A phenylalanine on one helix of uteroglobin lay beneath both an aromatic ring and an acidic side chain of a 93-residue helical minibinder. Uteroglobin, here from a laurasiatherian mammal, was the target. No measurement entered this account: every structure and outcome was predicted.

Target sequence: MRLFLSVLLVTLALCCSKANGITCPALVTEVEKFLFLSMPAYKATLQILYDPPQEIIVAKMTVKACTDQMSFENKMLISSTLAKAMENCK

Starting binder: SKKKKLKKKFKKEKKKILKKNKAARLFAIEMKIPLKGIFSQIKKSKNPEKVAEDIADDLYDQKEKAEKEKDPDRDYRLIFIYEALDELEEALN

Modelled complex:
Amino acid sequence: MRLFLSVLLVTLALCCSKANGITCPALVTEVEKFLFLSMPAYKATLQILYDPPQEIIVAKMTVKACTDQMSFENKMLISSTLAKAMENCK
Amino acid sequence: SKKKKLKKKFKKEKKKILKKNKAARLFAIEMKIPLKGIFSQIKKSKNPEKVAEDIADDLYDQKEKAEKEKDPDRDYRLIFIYEALDELEEALN
């Protein structure tokens, strides 16, 4: 419960910033950080922005270690699909 | 209908990847939140069903390209596409 309390507070703050406070560019940026940042840089951004439980950090870093093996071109294709979908956002 | 058949086929293909590739399964979970957030905005458009159809057509084109990739890239791209199609459908409901 305590570990999820800080995640809940961040989530509530985003909800309370209200009315489309989470934007599509922000969501695309989060995916691009996941795909393209180095492992240490991505871990640092998670800690600075969200300070999530260590379990969450480990899970995300485990996935990134696998997807970092993907070619730059294939990462770009995923990113461009999201960018295209973002055109329908405000 | 043809779209219903394709959707059923894609769910079967998605399940195969999720069963064989744990990393792809975790990647689908990672992508679910941003995809859901982006696609939930579709209902704000003038014609959500048209927008969704245009997005789905692009995803079908990307699927054809992804199928030509070597593993594990193929699995990651395909699972992303299948997750996107699932979230797109959910956004219209």

Each candidate was made from the running best, initially the starting binder. Replaced residues belong to the binder, and the partners they touched to the target.

The first candidate combined L26K and I38K in helix 2 with F80I in helix 4. L26 had rested on V63, I38 on C24, L27 and A85, and F80 on I78, T81 and L82. With these replacements, the complex was predicted to be far less stable. No reliable binding position emerged, plausibly because lysines are costly to bury against greasy surfaces.

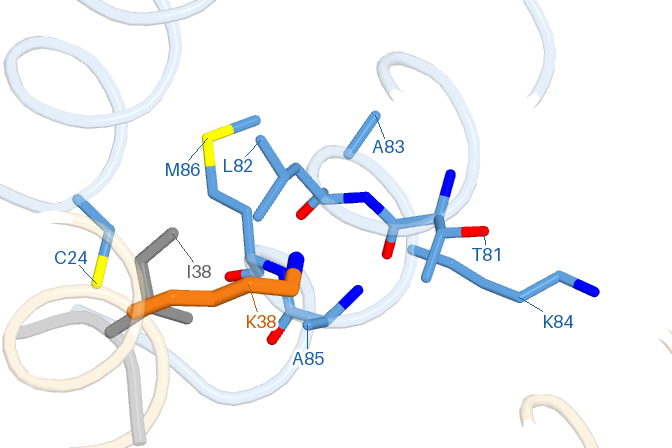
I38K laid onto the earlier pose near target C24, L82 and A85, with the old side chain gray, the new one orange and target residues blue. These views use one predicted model apiece and draw its polar contacts as dashes; some don't hold up in repeat predictions, and the text doesn't count them.

Next came M31F and Q41S in helix 2, with Y76S in helix 4. M31 had touched V31, Q41 had met C24 and C89, and Y76 had covered C66, T67 and M70. The variant was classed as strongly affinity-lowering in the prediction. F31 added L35 and I78, but S41 kept only C89 and S76 merely grazed M70. The lost coverage probably outweighed the gain.

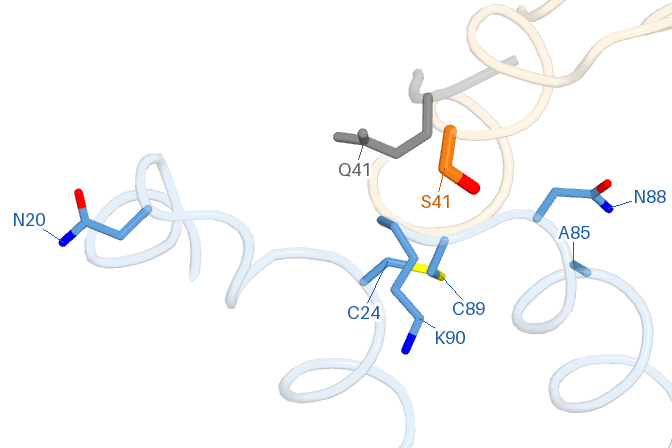
Q41S near target C24, N88 and C89.

The third candidate carried A23N and P34K in helix 2, and D58S and Q62H in helix 3. A23 had touched C66, P34 had met V31, D58 had formed a salt bridge with K84, and Q62 had skimmed L77 and T81. Its predicted affinity, set against the running best, came out far behind. The binder shifted, and K34 paired with target E30 but approached the like charge of K60. That repulsion and the lost K84 bridge may both have hurt.

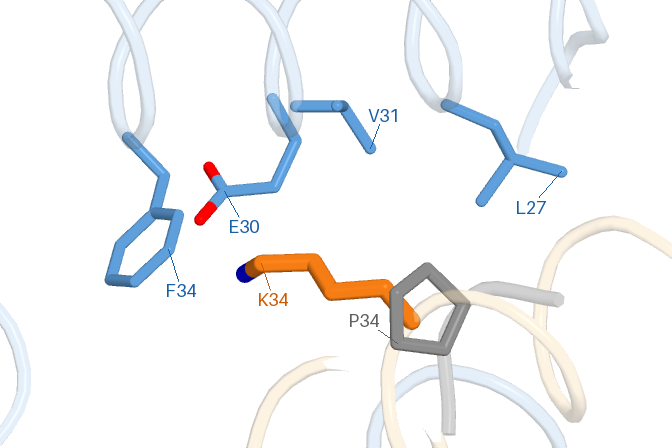
P34K near target E30, V31 and F34.

L26R, E30H and F39H in helix 2 then accompanied F80Y. L26 had touched V63, E30 had leaned on F34 while pairing with K60, F39 had met A85, and F80 had covered I78, T81 and L82. Modelled affinity sank far below the running best. The binder could not be placed with confidence, perhaps because nonpolar contacts became more polar just as an acidic partner disappeared.

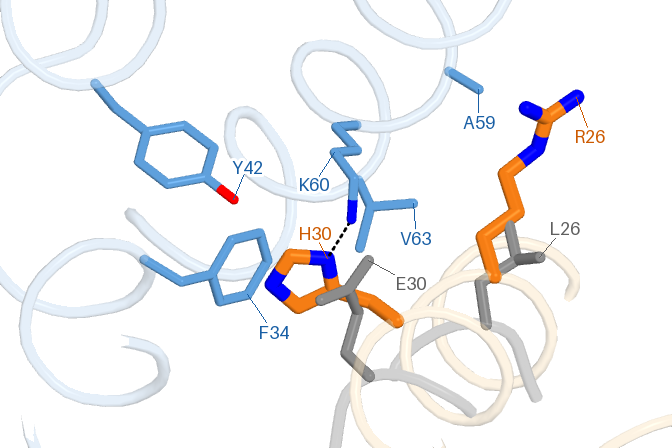
E30H and L26R near target F34, K60 and V63.

The fifth candidate joined A23N, M31P and Q62N, where the old residues had touched C66, touched V31 and skimmed L77 and T81, respectively. Given these replacements, a much less stable complex was expected. The model offered no dependable arrangement. Proline lacks a backbone amide hydrogen and may have distorted helix 2 within the interface.

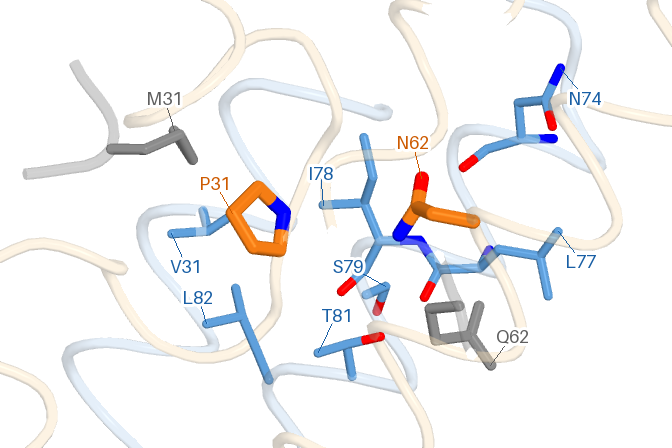
M31P and Q62N laid onto the earlier pose near target V31, L77 and T81.

The sixth brought K22P and G37H in helix 2, I55L in helix 3 and R77L in helix 4. K22 had no steady partner, G37 had grazed L27, and I55 had grazed N88. R77 had hydrogen-bonded to N74 while lying against it, target L77 and I78. The variant was predicted to be affinity-enhancing and became the running best, carrying all four replacements forward.

H37 now met I22 and L27, L55 reached K84 and A85, and P22 stayed clear of the target. Binder L77 kept the arginine's neighbors without its hydrogen bond. Nearby, binder Q62 gained a hydrogen bond to target T81, and binder K65 a salt bridge to target E73. Wider coverage and removal of a charge from a largely greasy patch probably helped, though no replacement was tested alone.

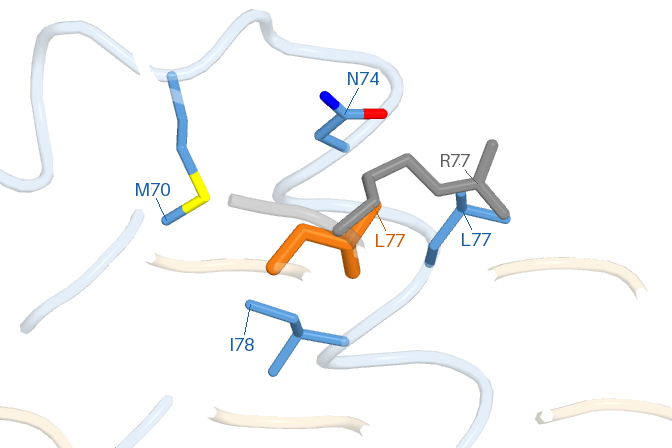
R77L near target N74, L77 and I78.

Q41H and L55I followed, with K65M in helix 3 and P72D in helix 4. Q41 had touched C89, L55 had met K84 and A85, K65 had paired with E73, and P72 had no regular partner. Against the new running best, computed affinity came out far behind. H41 added C24, but I55 only brushed N88, and neither M65 nor D72 engaged the target. Giving up the recent helix 3 contacts was a likely cost.

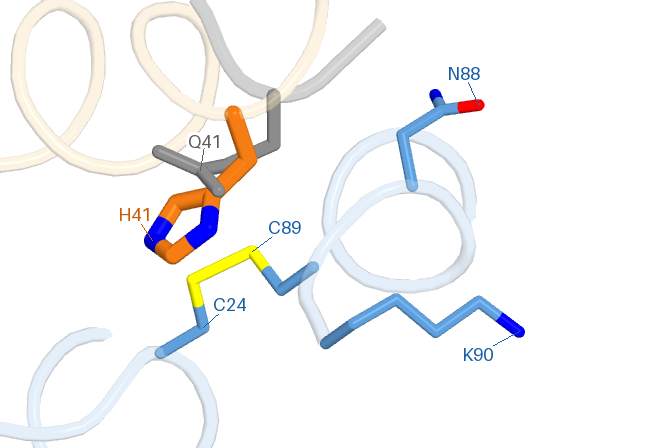
Q41H near target C24 and C89.

The eighth candidate combined I38L and Q62Y with D73N in helix 4. I38 had touched C24 and A85, Q62 had met L77 and hydrogen-bonded to T81, and D73 had rested on Q69. Predicted affinity rose above the running best, and all three replacements were kept.

L38 reached C24, V28, L82 and M86, while Y62 retained L77 without the T81 bond, and N73 stayed on Q69. Leucine branches farther from the backbone than isoleucine, which may have suited this hydrophobic pocket. The gain belonged to the set, however, and came despite loss of the salt bridge to target E73.

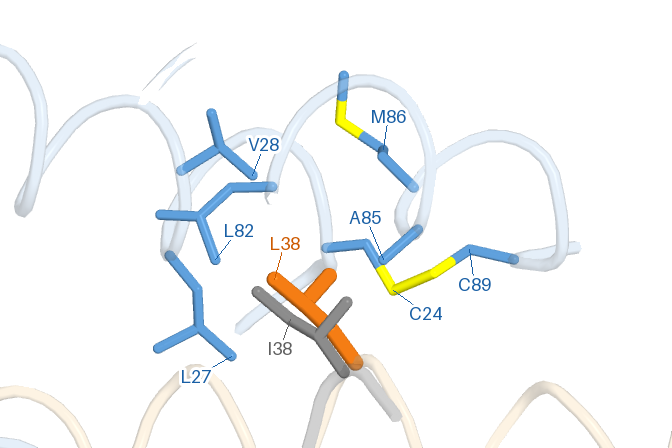
I38L near target C24, V28, L82 and M86.

Three serines then entered helix 2 as A23S, L38S and K44S. A23 had touched C66, L38 had occupied its pocket, and K44 had skimmed N88. With them, the modelled complex was much less stable. S23 kept C66 and S44 had no lasting partner, while S38 retained only M86. A small polar side chain probably left the pocket underfilled.

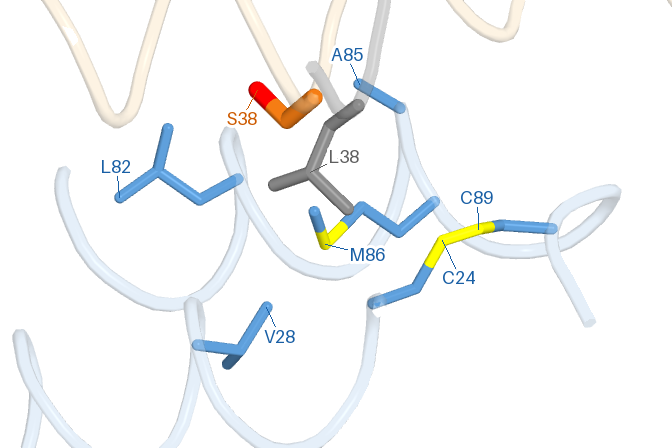
L38S near target C24, V28, L82 and M86.

The tenth candidate carried F27L, I33Y and I42S in helix 2, plus D54Q in helix 3. F27 had spanned F34, T67 and I78, I33 had touched T11 and L12, and I42 and D54 had grazed N88 and K84, respectively. It was computed to be sharply affinity-lowering. Binder L27 held only T67, while the other replacements kept their partners. Leucine seemed too short to bridge the target helices as the ring had.

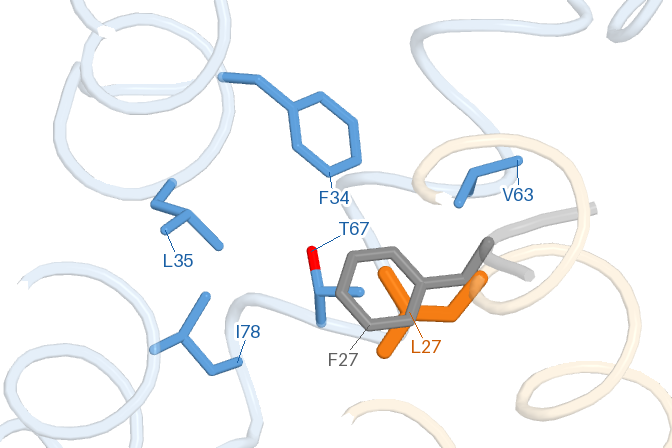
F27L near target F34, T67 and I78.

P34S and D54F came next, with D71E in the loop before helix 4. P34 had rested on V31, D54 had skimmed K84, and D71 had skimmed Q69. Predicted affinity came out well behind the running best. S34 met L27 instead, F54 gained nothing, and E71 lost touch. Binder L35 and L38 also lost target L82 and M86, respectively, suggesting that removing the proline altered how helix 2 sat.

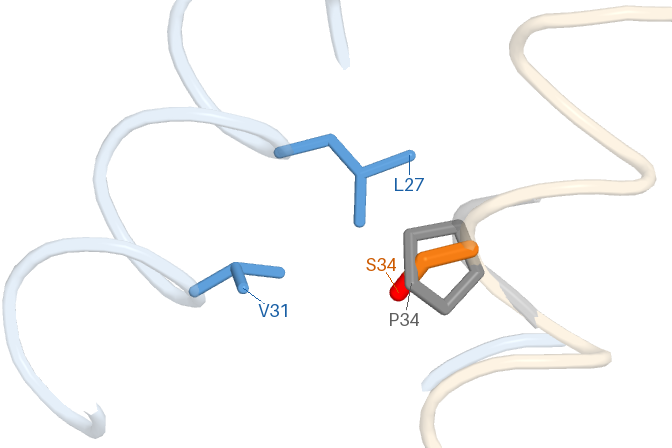
P34S near target L27 and V31.

The twelfth candidate paired L55I and L59V in helix 3 with F80Q. L55 had touched K84, L59 had grazed T81, and F80 had covered I78, T81 and L82. Expected affinity fell far below the running best. The helix 3 contacts persisted, and Q80 hydrogen-bonded to the backbone of I78 but lost L82. That bond was probably poor compensation for a broad nonpolar ring.

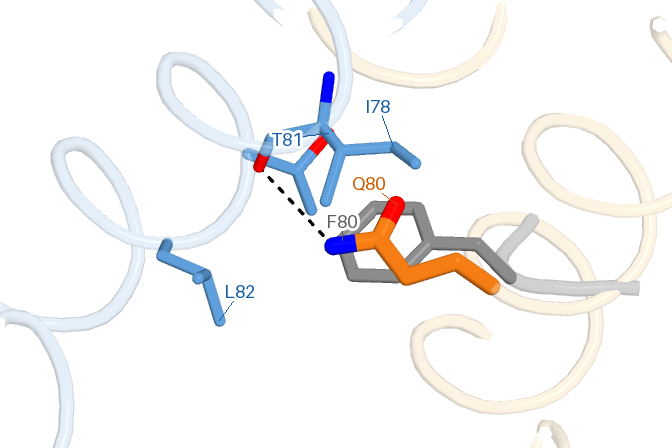
F80Q near target I78, T81 and L82.

E30S, L38F and D71V were then tried together. E30 had met F34 and paired with K60, L38 had touched C24, V28, L82 and M86, and D71 had brushed Q69. The resulting complex was predicted to be far less stable. F38 traded M86 for L27 and A85, while S30 and V71 made no steady contact. The lost salt bridge was a plausible cause, though the bulkier ring may have contributed.

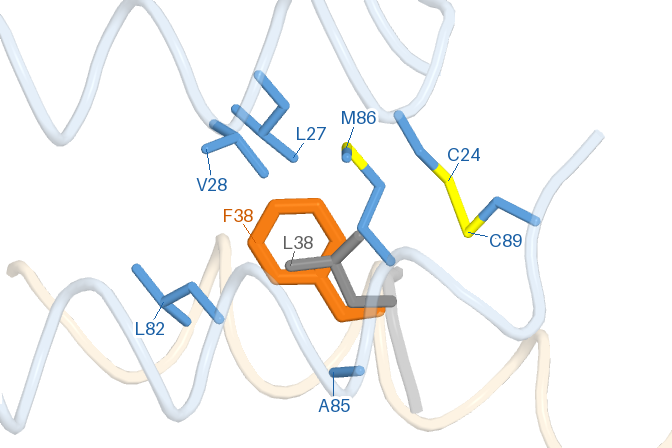
L38F near target L27, V28, L82 and A85.

The fourteenth candidate combined A23D, L35I in helix 2, E69Q in the loop, and L77M. A23 had touched C66, L35 had met L82, E69 had hydrogen-bonded to N74, and binder L77 had lain against target N74, L77 and I78. The prediction marked it as affinity-lowering. Most of these contacts survived, but I35 only grazed L82. That loosening, or the new charge beside C66, may have accounted for the decline.

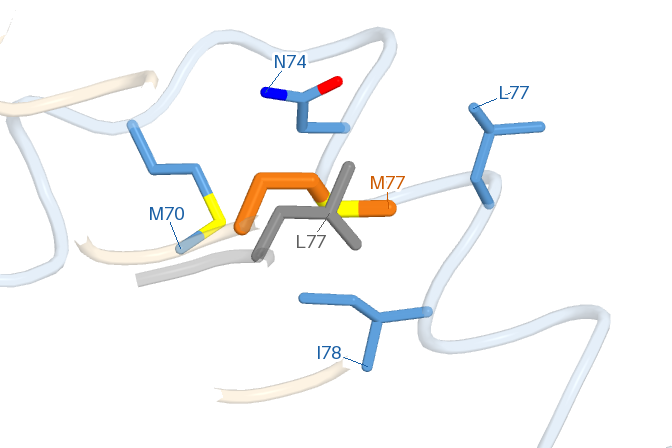
L77M near target N74, L77 and I78.

L26V, D58E and F80V followed. L26 by now touched F4, V7 and V63, D58 had paired with K84, and F80 had covered I78, T81 and L82. Modelled affinity came out far behind the running best. E58 preserved the salt bridge, but V26 lost F4 and V80 kept only I78. The valines were apparently too short for these surfaces.

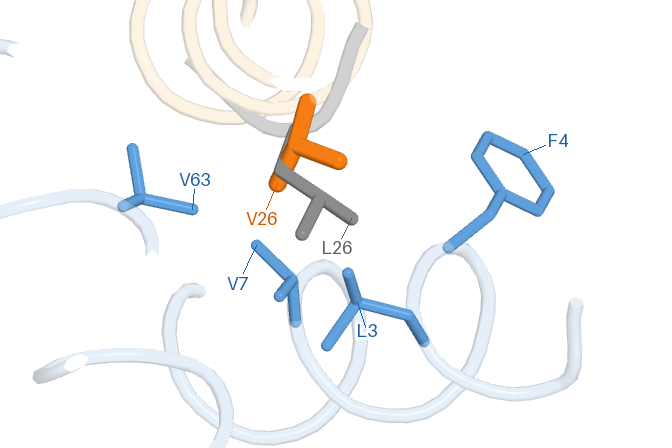
L26V near target F4, V7 and V63.

The sixteenth candidate carried F27N, I42N and F80H. F27 had spanned F34, T67 and I78, I42 had skimmed N88, and F80 had covered I78, T81 and L82. Predicted affinity dropped far below the running best. No trustworthy pose was found, probably because both rings flanking target I78 gave way to more polar groups.

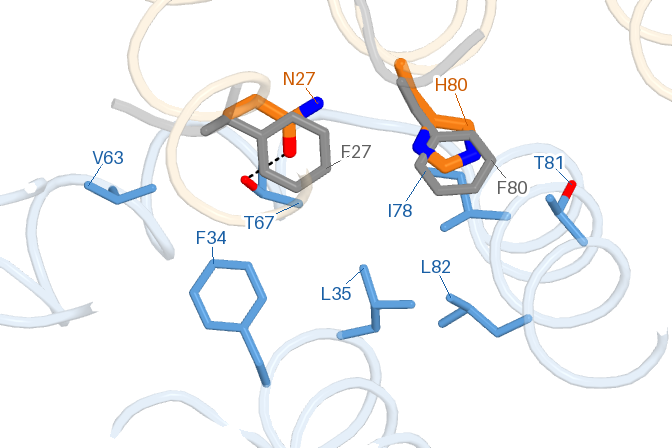
F80H and F27N near target F34, T67, I78 and L82.

The best design overall was the eighth candidate, carrying K22P, G37H, I38L, I55L, Q62Y, D73N and R77L. Its interface was modelled confidently, and its predicted binding was far better than that of the starting binder.

Final binder: SKKKKLKKKFKKEKKKILKKNPAARLFAIEMKIPLKHLFSQIKKSKNPEKVAEDLADDLYDYKEKAEKEKDPNRDYLLIFIYEALDELEEALN

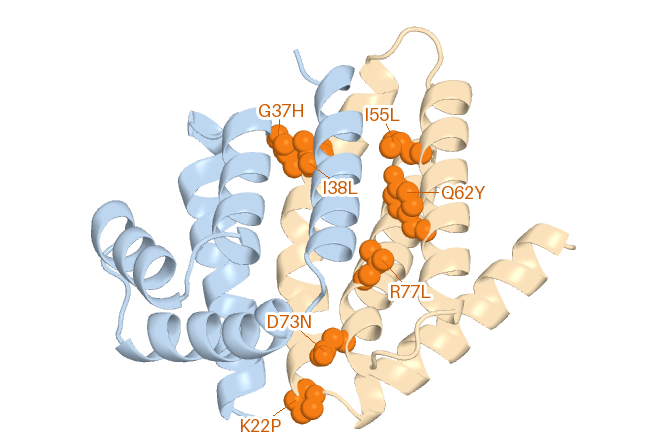
The whole final complex, target pale blue and binder pale orange, with side chains that differ from the start as orange spheres.

With replacements always made in groups, preferences at single positions remained inferences. The predictions favored a broad hydrophobic face on binder helices 2 and 4. Phenylalanines at 27 and 80 flanked target I78, and Y76 covered target C66, T67 and M70. Leucines suited position 26 against target F4, V7 and V63, position 35 against L82, position 38 in the pocket of C24, V28, L82 and M86, and position 77 beside I78. Binder P34 on target V31, H37 on L27 and L55 on K84 extended this face, and acids at 30 and 58 paired with target K60 and K84.

The predictions disfavored sets that shortened the hydrophobic side chains, made them polar or charged, removed either acid, or put proline at 31. A new hydrogen bond or salt bridge did not rescue candidates that also gave up nonpolar contact.